# Fitting a minibinder to a HepT-like protein

The target is a HepT-like domain-containing protein from Dictyoglomus, possibly a single domain of it, and the starting design is a helical minibinder of 93 residues. All structures and binding outcomes here are computational predictions, and none comes from an assay.

Target: MEKFLALVSRIKYEISELQIVVKRVHKAWNLFKESGDPIYIDSVALNLHNFYSGVERIFELVAEDIDDLKPKSSQWHKDLLKQMSLEIPNVRPAVISLELREVLDEYRAFRHLVRNVYSYQLNTDKMRNLIENLDKVYYKLVEELDVFCKFLEG

Starting design: SSGASAATMRRIKTVIDEIDALSDRHDELEDTKHPPYDLSARIMAALFEAKGLVREFFEHGDRMTLAELQEILRRLRAIRARMRRLVGEAAAQ

Predicted complex (target, then binder):
Amino acid sequence: MEKFLALVSRIKYEISELQIVVKRVHKAWNLFKESGDPIYIDSVALNLHNFYSGVERIFELVAEDIDDLKPKSSQWHKDLLKQMSLEIPNVRPAVISLELREVLDEYRAFRHLVRNVYSYQLNTDKMRNLIENLDKVYYKLVEELDVFCKFLEG
Amino acid sequence: SSGASAATMRRIKTVIDEIDALSDRHDELEDTKHPPYDLSARIMAALFEAKGLVREFFEHGDRMTLAELQEILRRLRAIRARMRRLVGEAAAQ
């Protein structure tokens, strides 16, 4: 009981931090559209990377504190995302819907793509799609996490 | 001179490869030790700063002056030093 109250507080904190990242994506994207300066597209890419890292941080808290099972394979980023979309009977409901899992997988894949120094040529069409859907994804995530946190609170 | 520019460009490429190796090591550490998120965020910010310089170098380097190439090299060396320190901290976790 007390353990889950601390977890809920931590999840809510992480959600508030994600909102800051979402705002940074939009600010950098607007500045890029106004100036064409590639420094802003790099900022968009970094903040899109950080968005998924923040989402993943929330999922790791649930996997560790509730599931007592954290993926350990070389594919753990993908396995963790899948784990969050699955109900664990008599333990917890699914944390996220299958629909949200599929959309979030696009952000996970982008993060993977940009985690090296040689990926400096960024696909602006792909990034535009991620940016244009970002608010919808963020608010859907917040909605589904709120339902899950209410489960945790009893 | 063109010889000094060619030598500087070779040094730039070497530093880029070393930054890439540091990034690969960070990925391995994330899989095995799960370093603190704020430490990883600092490493990623440095990596993305390097990516901007790498883009500038590969897209425009053939038209850069020696002074411009030396400035890129200086900045990449500073990023490499910062990444070495941060990755070392992650490894010690």

The binder's first two helices flank target R115 and the loop that follows it, N116 to Q121. Helix 1 offers mostly polar side chains, while helix 2 lays down a largely hydrophobic stripe. Each trial modifies the current lead, initially this design, and is compared with it. Replacements always name binder positions.

## Around target R115 and V117

Trial 1 is E30M, at a helix 1 glutamate that forms a salt bridge with target R115. Does this variant show enhanced affinity over the current lead?

Prediction: No, diminished. Methionine only grazes target W76, H77 and R115. It probably gives up a charge pair without finding a snug hydrophobic site in return.

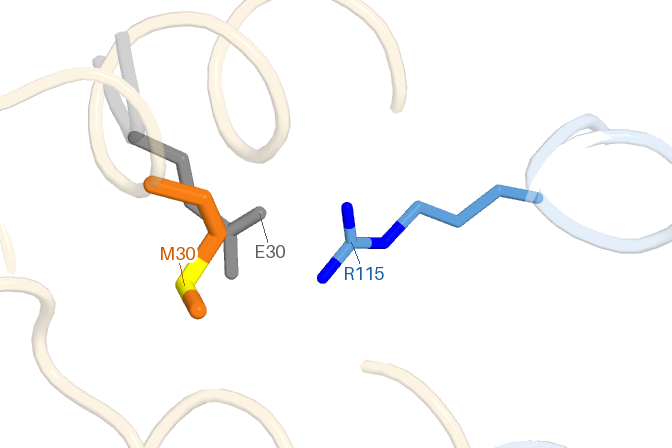
E30M beside target R115, with the old side chain gray, the new one orange and target residues blue. The close-ups each come from a single predicted structure, whose polar contacts are dashed; the text goes by what most predictions agree on, which may be fewer bonds.

Trial 2 is L47I, at a helix 2 leucine resting against target R115, N116 and V117. Does it leave binding unchanged?

Prediction: No, binding goes down. Isoleucine scarcely reaches target R115 and V117, and binder K51 loses its hydrogen bond to target S119. The two side chains are isomers, so shape is the likely issue: isoleucine branches closer to the backbone.

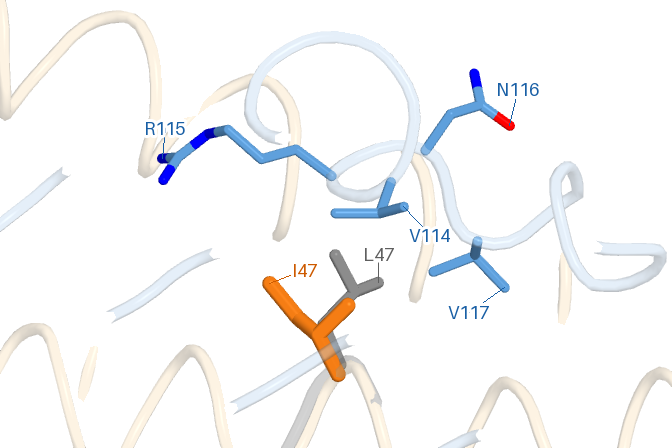
L47I with target V114, R115, N116 and V117.

Trial 3 is V54A, where helix 2 meets the ring of target Y120. Does it make the design a weaker binder?

Prediction: Yes, weaker. Alanine loses that contact and merely brushes target V117. A lone methyl group seems too short to support the ring.

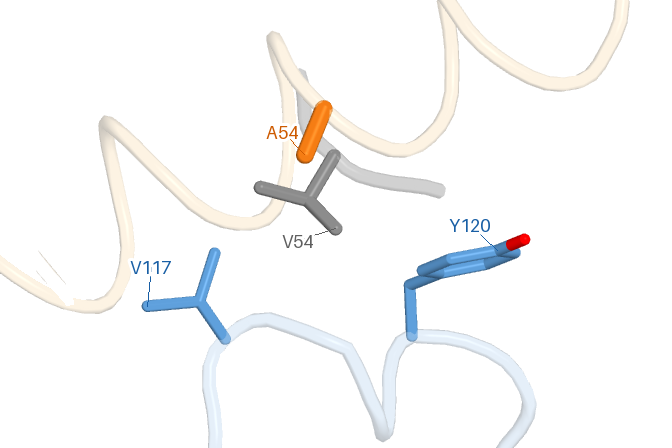
V54A with target V117 and Y120.

Trial 4 is D17E+D27Q, both in helix 1. Binder D17 hydrogen-bonds to target Y118, and binder D27 forms a salt bridge with target R115. Is affinity enhanced?

Prediction: No, diminished. The longer glutamate hardly meets target Y118, and neutral glutamine lies against target R115 without pairing charges. Either loss could be responsible.

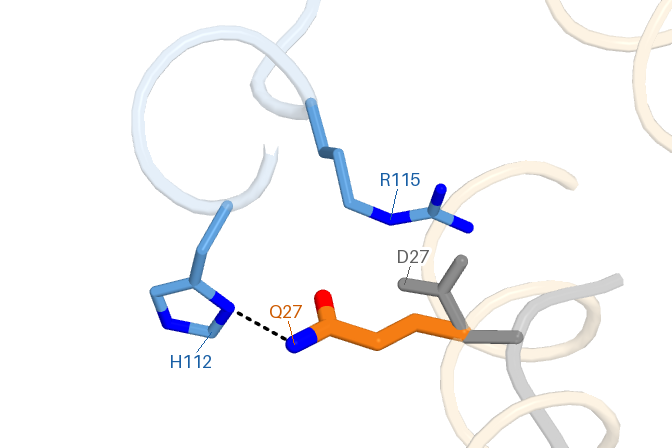
D27Q with target H112 and R115.

Trial 5 is D27G, changing that same partner of target R115 on its own. Does binding stay the same?

Prediction: No, it goes down. Glycine makes almost no contact with the arginine, and binder M44 slips off it too. Together with the previous trial, this suggests that the negative charge matters, though glycine may also loosen the helix.

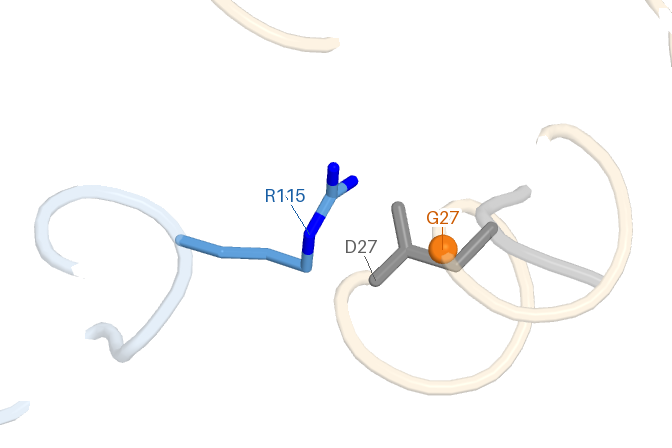
D27G beside target R115.

Trial 6 is L47E+A50L, in helix 2. Binder L47 sits against target R115, N116 and V117, while binder A50 just skims target V117. Is this a weaker binder?

Prediction: Yes, much weaker. No reliable bound arrangement emerges. Burying a charge or crowding the loop with leucine could each be costly, and the trial cannot separate them.

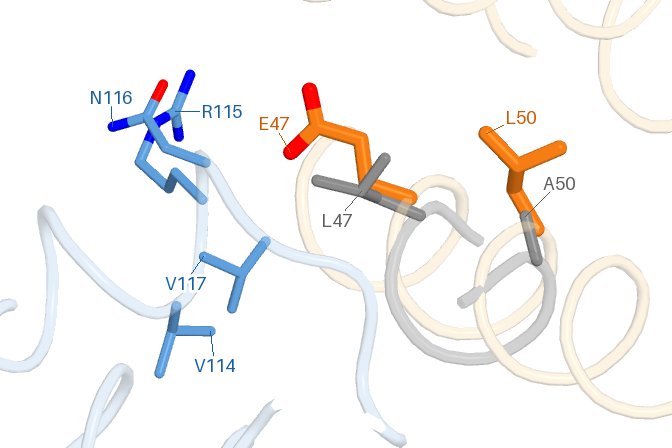
L47E+A50L with target V114, R115, N116 and V117.

## The rim near target W76

Trial 7 is D31N+Y37P. Binder D31, in helix 1, hydrogen-bonds to target W76. Binder Y37, early in helix 2, leans on target R57 and hydrogen-bonds to target E60. Does the pair enhance affinity?

Prediction: Yes, and this becomes the current lead. Asparagine rests on target W76 and makes a backbone-mediated hydrogen bond with target K70, while proline has no lasting target contact. Binder D20, S23 and D27 gain hydrogen bonds to target V117, R115 and H77, respectively, although binder E30 loses its salt bridge. Helix 1 may be seated better, but neither replacement can take sole credit.

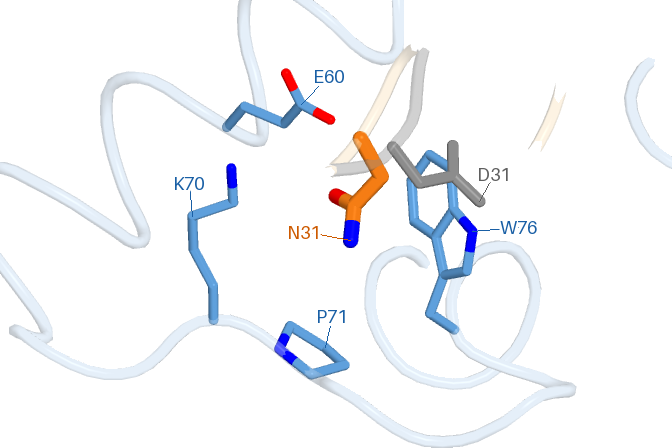
D31N with target E60, K70, P71 and W76, the old binder laid onto the new pose.

## Helix 2 against target L46 and the loop

Trial 8 is F48K+F58R. Binder F48 covers target D42, A45, L46 and V114, and binder F58 lies against target Y118 and Y120. Is binding unchanged?

Prediction: No, it falls sharply, and no convincing complex forms. Both replacements put a charge where a ring covered largely hydrophobic surface, which plausibly explains the loss.

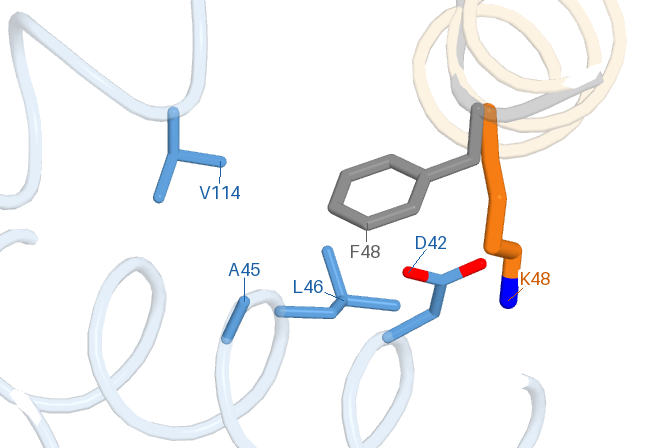
F48K with target D42, A45, L46 and V114, the variant laid onto the earlier design's pose.

Trial 9 is I16V+L47F. Binder I16, in helix 1, contacts target Y118, and binder L47 contacts target R115 and V117. Do these make a weaker binder?

Prediction: Yes, far weaker. The binder has no dependable placement. Valine shortens one side chain, and phenylalanine may overfill a site where even isoleucine fares poorly, but their effects are entangled.

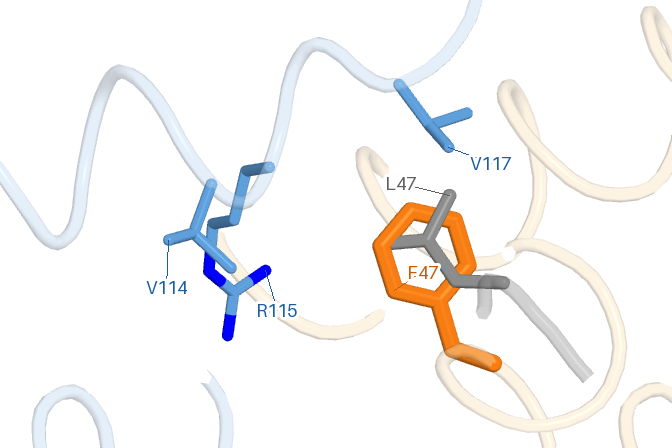
L47F with target V114, R115 and V117.

Trial 10 is M44Q, at a helix 2 methionine touching target L46, H49 and R115. Does the variant show enhanced affinity?

Prediction: No, diminished. Glutamine still meets target H49 and R115, even adding a hydrogen bond to the histidine, but lets go of target L46. The new bond apparently cannot repay the lost hydrophobic contact and the cost of stripping water from an amide.

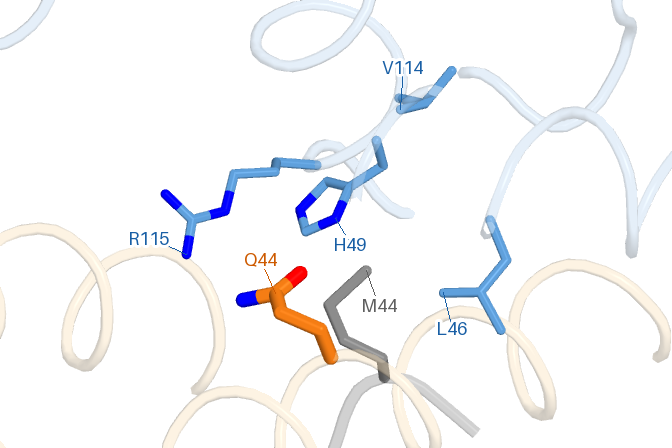
M44Q with target L46, H49, V114 and R115.

Trial 11 is A45I, at the next binder position, which has no persistent contact with the target. Does it leave binding unchanged?

Prediction: No, binding goes up, and the variant becomes the current lead. Isoleucine makes no persistent target contact either, so the contacts do not explain the gain. An effect within the binder itself is possible.

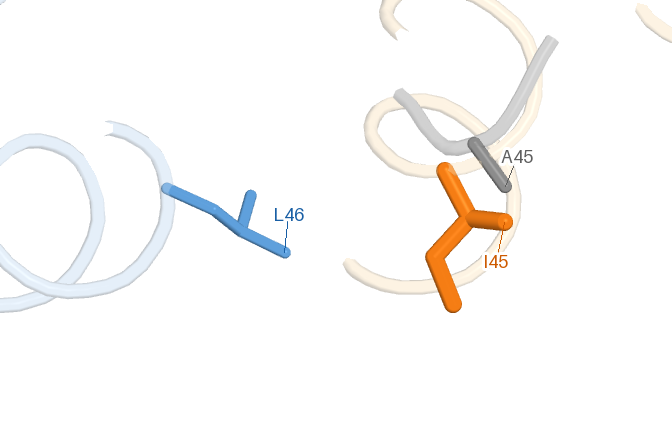
A45I near target L46.

Trial 12 is M44T+I45F. Binder M44 spans target L46, H49 and R115, while binder I45 stays clear of the target. Is the result a weaker binder?

Prediction: Yes, weaker. Phenylalanine reaches target L46, but threonine keeps only target H49, and binder D27 no longer lies against target R115. As with glutamine, losing methionine's long nonpolar reach may be the cost, though the new ring could contribute.

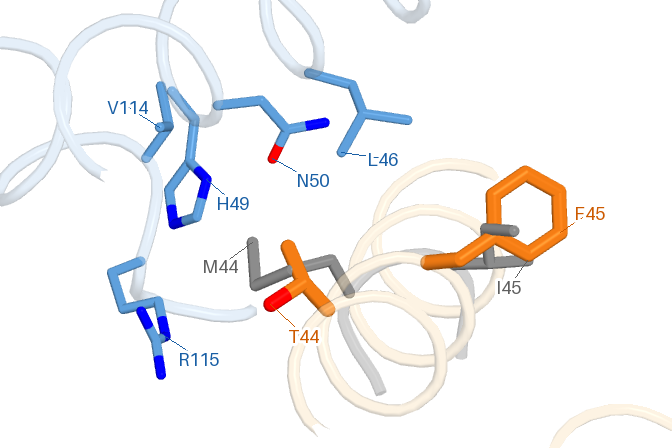
M44T+I45F with target L46, H49, N50, V114 and R115.

Trial 13 is P37K+F48L. Binder P37 has no regular target partner, and binder F48 covers target D42, A45, L46 and V114. Is affinity enhanced over the current lead?

Prediction: Yes, and this variant takes over as the current lead. Lysine forms salt bridges with target E14 and E17, leucine retains target L46, and binder K51 gains a hydrogen bond to the backbone of target L113. Charge pairing is a plausible benefit, and the smaller leucine may let the helix settle closer, but neither is tested alone.

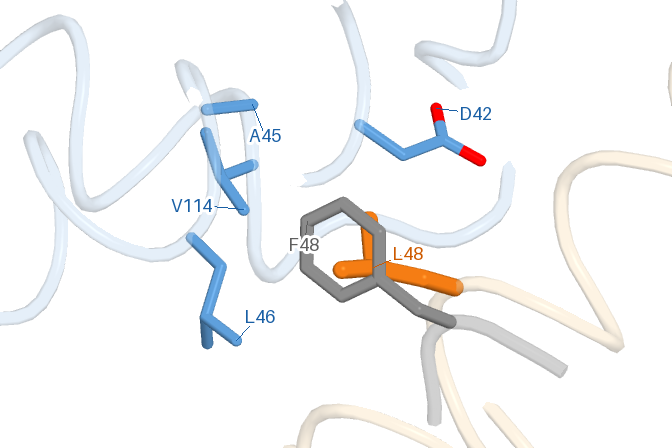
F48L with target D42, A45, L46 and V114.

## Both sides of the target loop

Trial 14 is H26Y+V54L. Binder H26, in helix 1, hydrogen-bonds to target R115, and binder V54 supports target Y120. Does binding stay the same?

Prediction: No, it drops steeply. Tyrosine touches target R115 without the hydrogen bond, and leucine meets both target V117 and Y120. Binder D20 and S23 lose backbone-mediated bonds to target V117 and R115, suggesting that the added bulk disturbs the fit.

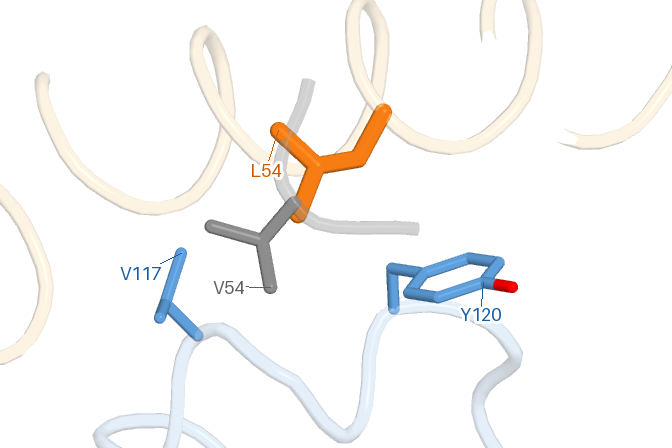
V54L with target V117 and Y120.

Trial 15 is I16M+L47E. Binder I16 lies against target V117 and Y118, and binder L47 against target R115 and V117. Does the pair weaken binding?

Prediction: Yes, greatly. The binder docks differently, with methionine off the target and glutamate pairing with target K78 and R108. Those salt bridges belong to another pose, and probably signal that the original site tolerates the charge poorly.

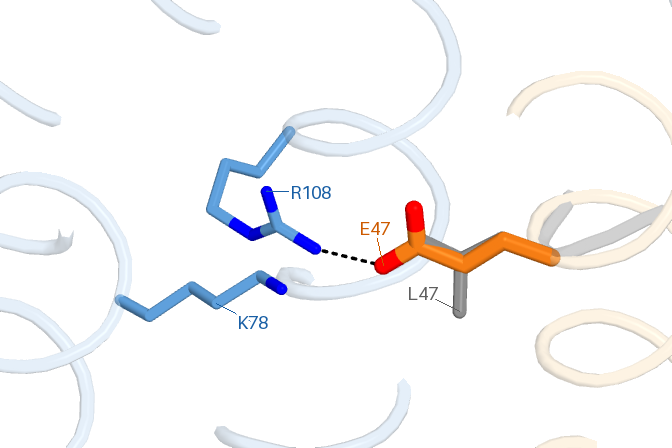
L47E with target K78 and R108, the old binder laid onto the new pose.

Trial 16 is E30K+K51Y. Binder E30 now only grazes target E60. Binder K51, in helix 2, hydrogen-bonds to the backbone of target L113, V114, N116 and S119, and touches target V117 and Y120. Does this variant show enhanced affinity?

Prediction: No, it is greatly diminished, with no trustworthy pose. Tyrosine cannot imitate an ammonium group nestled among backbone carbonyls, making it the likelier cause, although the charge reversal at binder position 30 may add to it.

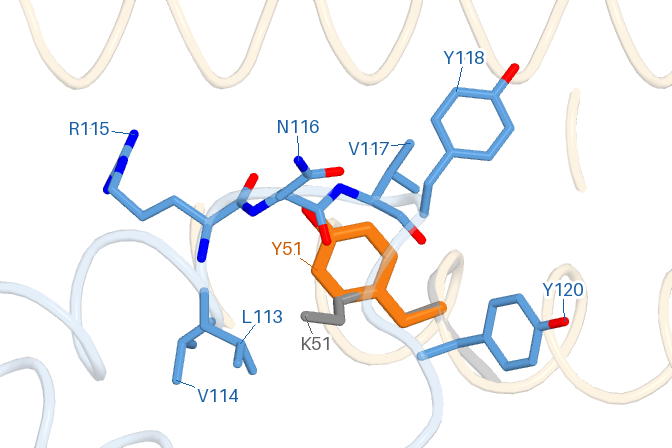
K51Y with target L113 through Y118 and Y120, the variant laid onto the earlier design's pose.

Trial 17 is I19P+E59Q. Binder I19, within helix 1, brushes target V117, and binder E59, in helix 2, hydrogen-bonds to target Q121. Is binding unchanged?

Prediction: No, it falls a long way, and no credible complex appears. Glutamine could still hydrogen-bond, so suspicion falls on proline, which tends to kink a helix when placed mid-way along it.

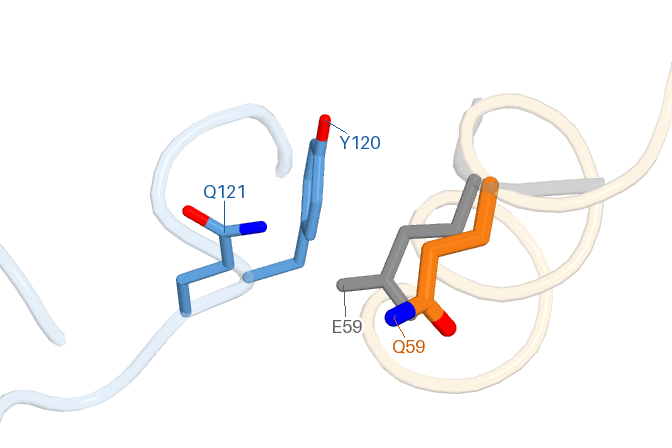
E59Q with target Y120 and Q121, the variant laid onto the earlier design's pose.

## What the target asks of a binder

The best design comes from trial 13 and carries D31N+Y37K+A45I+F48L relative to the start. Its predicted binding is far better than the starting design's, and its interface is modelled with confidence.

Final design: SSGASAATMRRIKTVIDEIDALSDRHDELENTKHPPKDLSARIMIALLEAKGLVREFFEHGDRMTLAELQEILRRLRAIRARMRRLVGEAAAQ

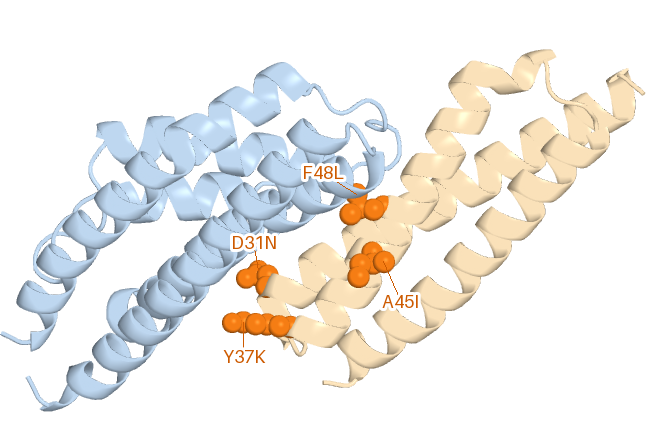
The final complex, with the target pale blue, the binder pale orange and side chains that differ from the start as orange spheres.

The predictions favor a close grip on target R115 and its adjoining loop. Binder K51 supplies hydrogen bonds to the target backbone, surrounded by well-fitted hydrophobic side chains: I16, L47, V54 and F58 along the loop, and M44 and L48 against target L46. On helix 1, they favor keeping binder D27 as an acidic partner for target R111 and R115, with D17, D20, S23 and H26 providing hydrogen bonds.

At the rim, the favored design has binder N31 by target K70 and W76, and binder K37 facing target E14 and E17, though each arrives with a second replacement. Binder I45 helps for reasons the contacts leave open.

The predictions argue against reshaping binder L47, shrinking V54, making M44 polar or removing the charge of D27. Paired replacements also caution against charges in the hydrophobic stripe, extra bulk beside the target loop, replacing binder K51, and proline in the middle of helix 1.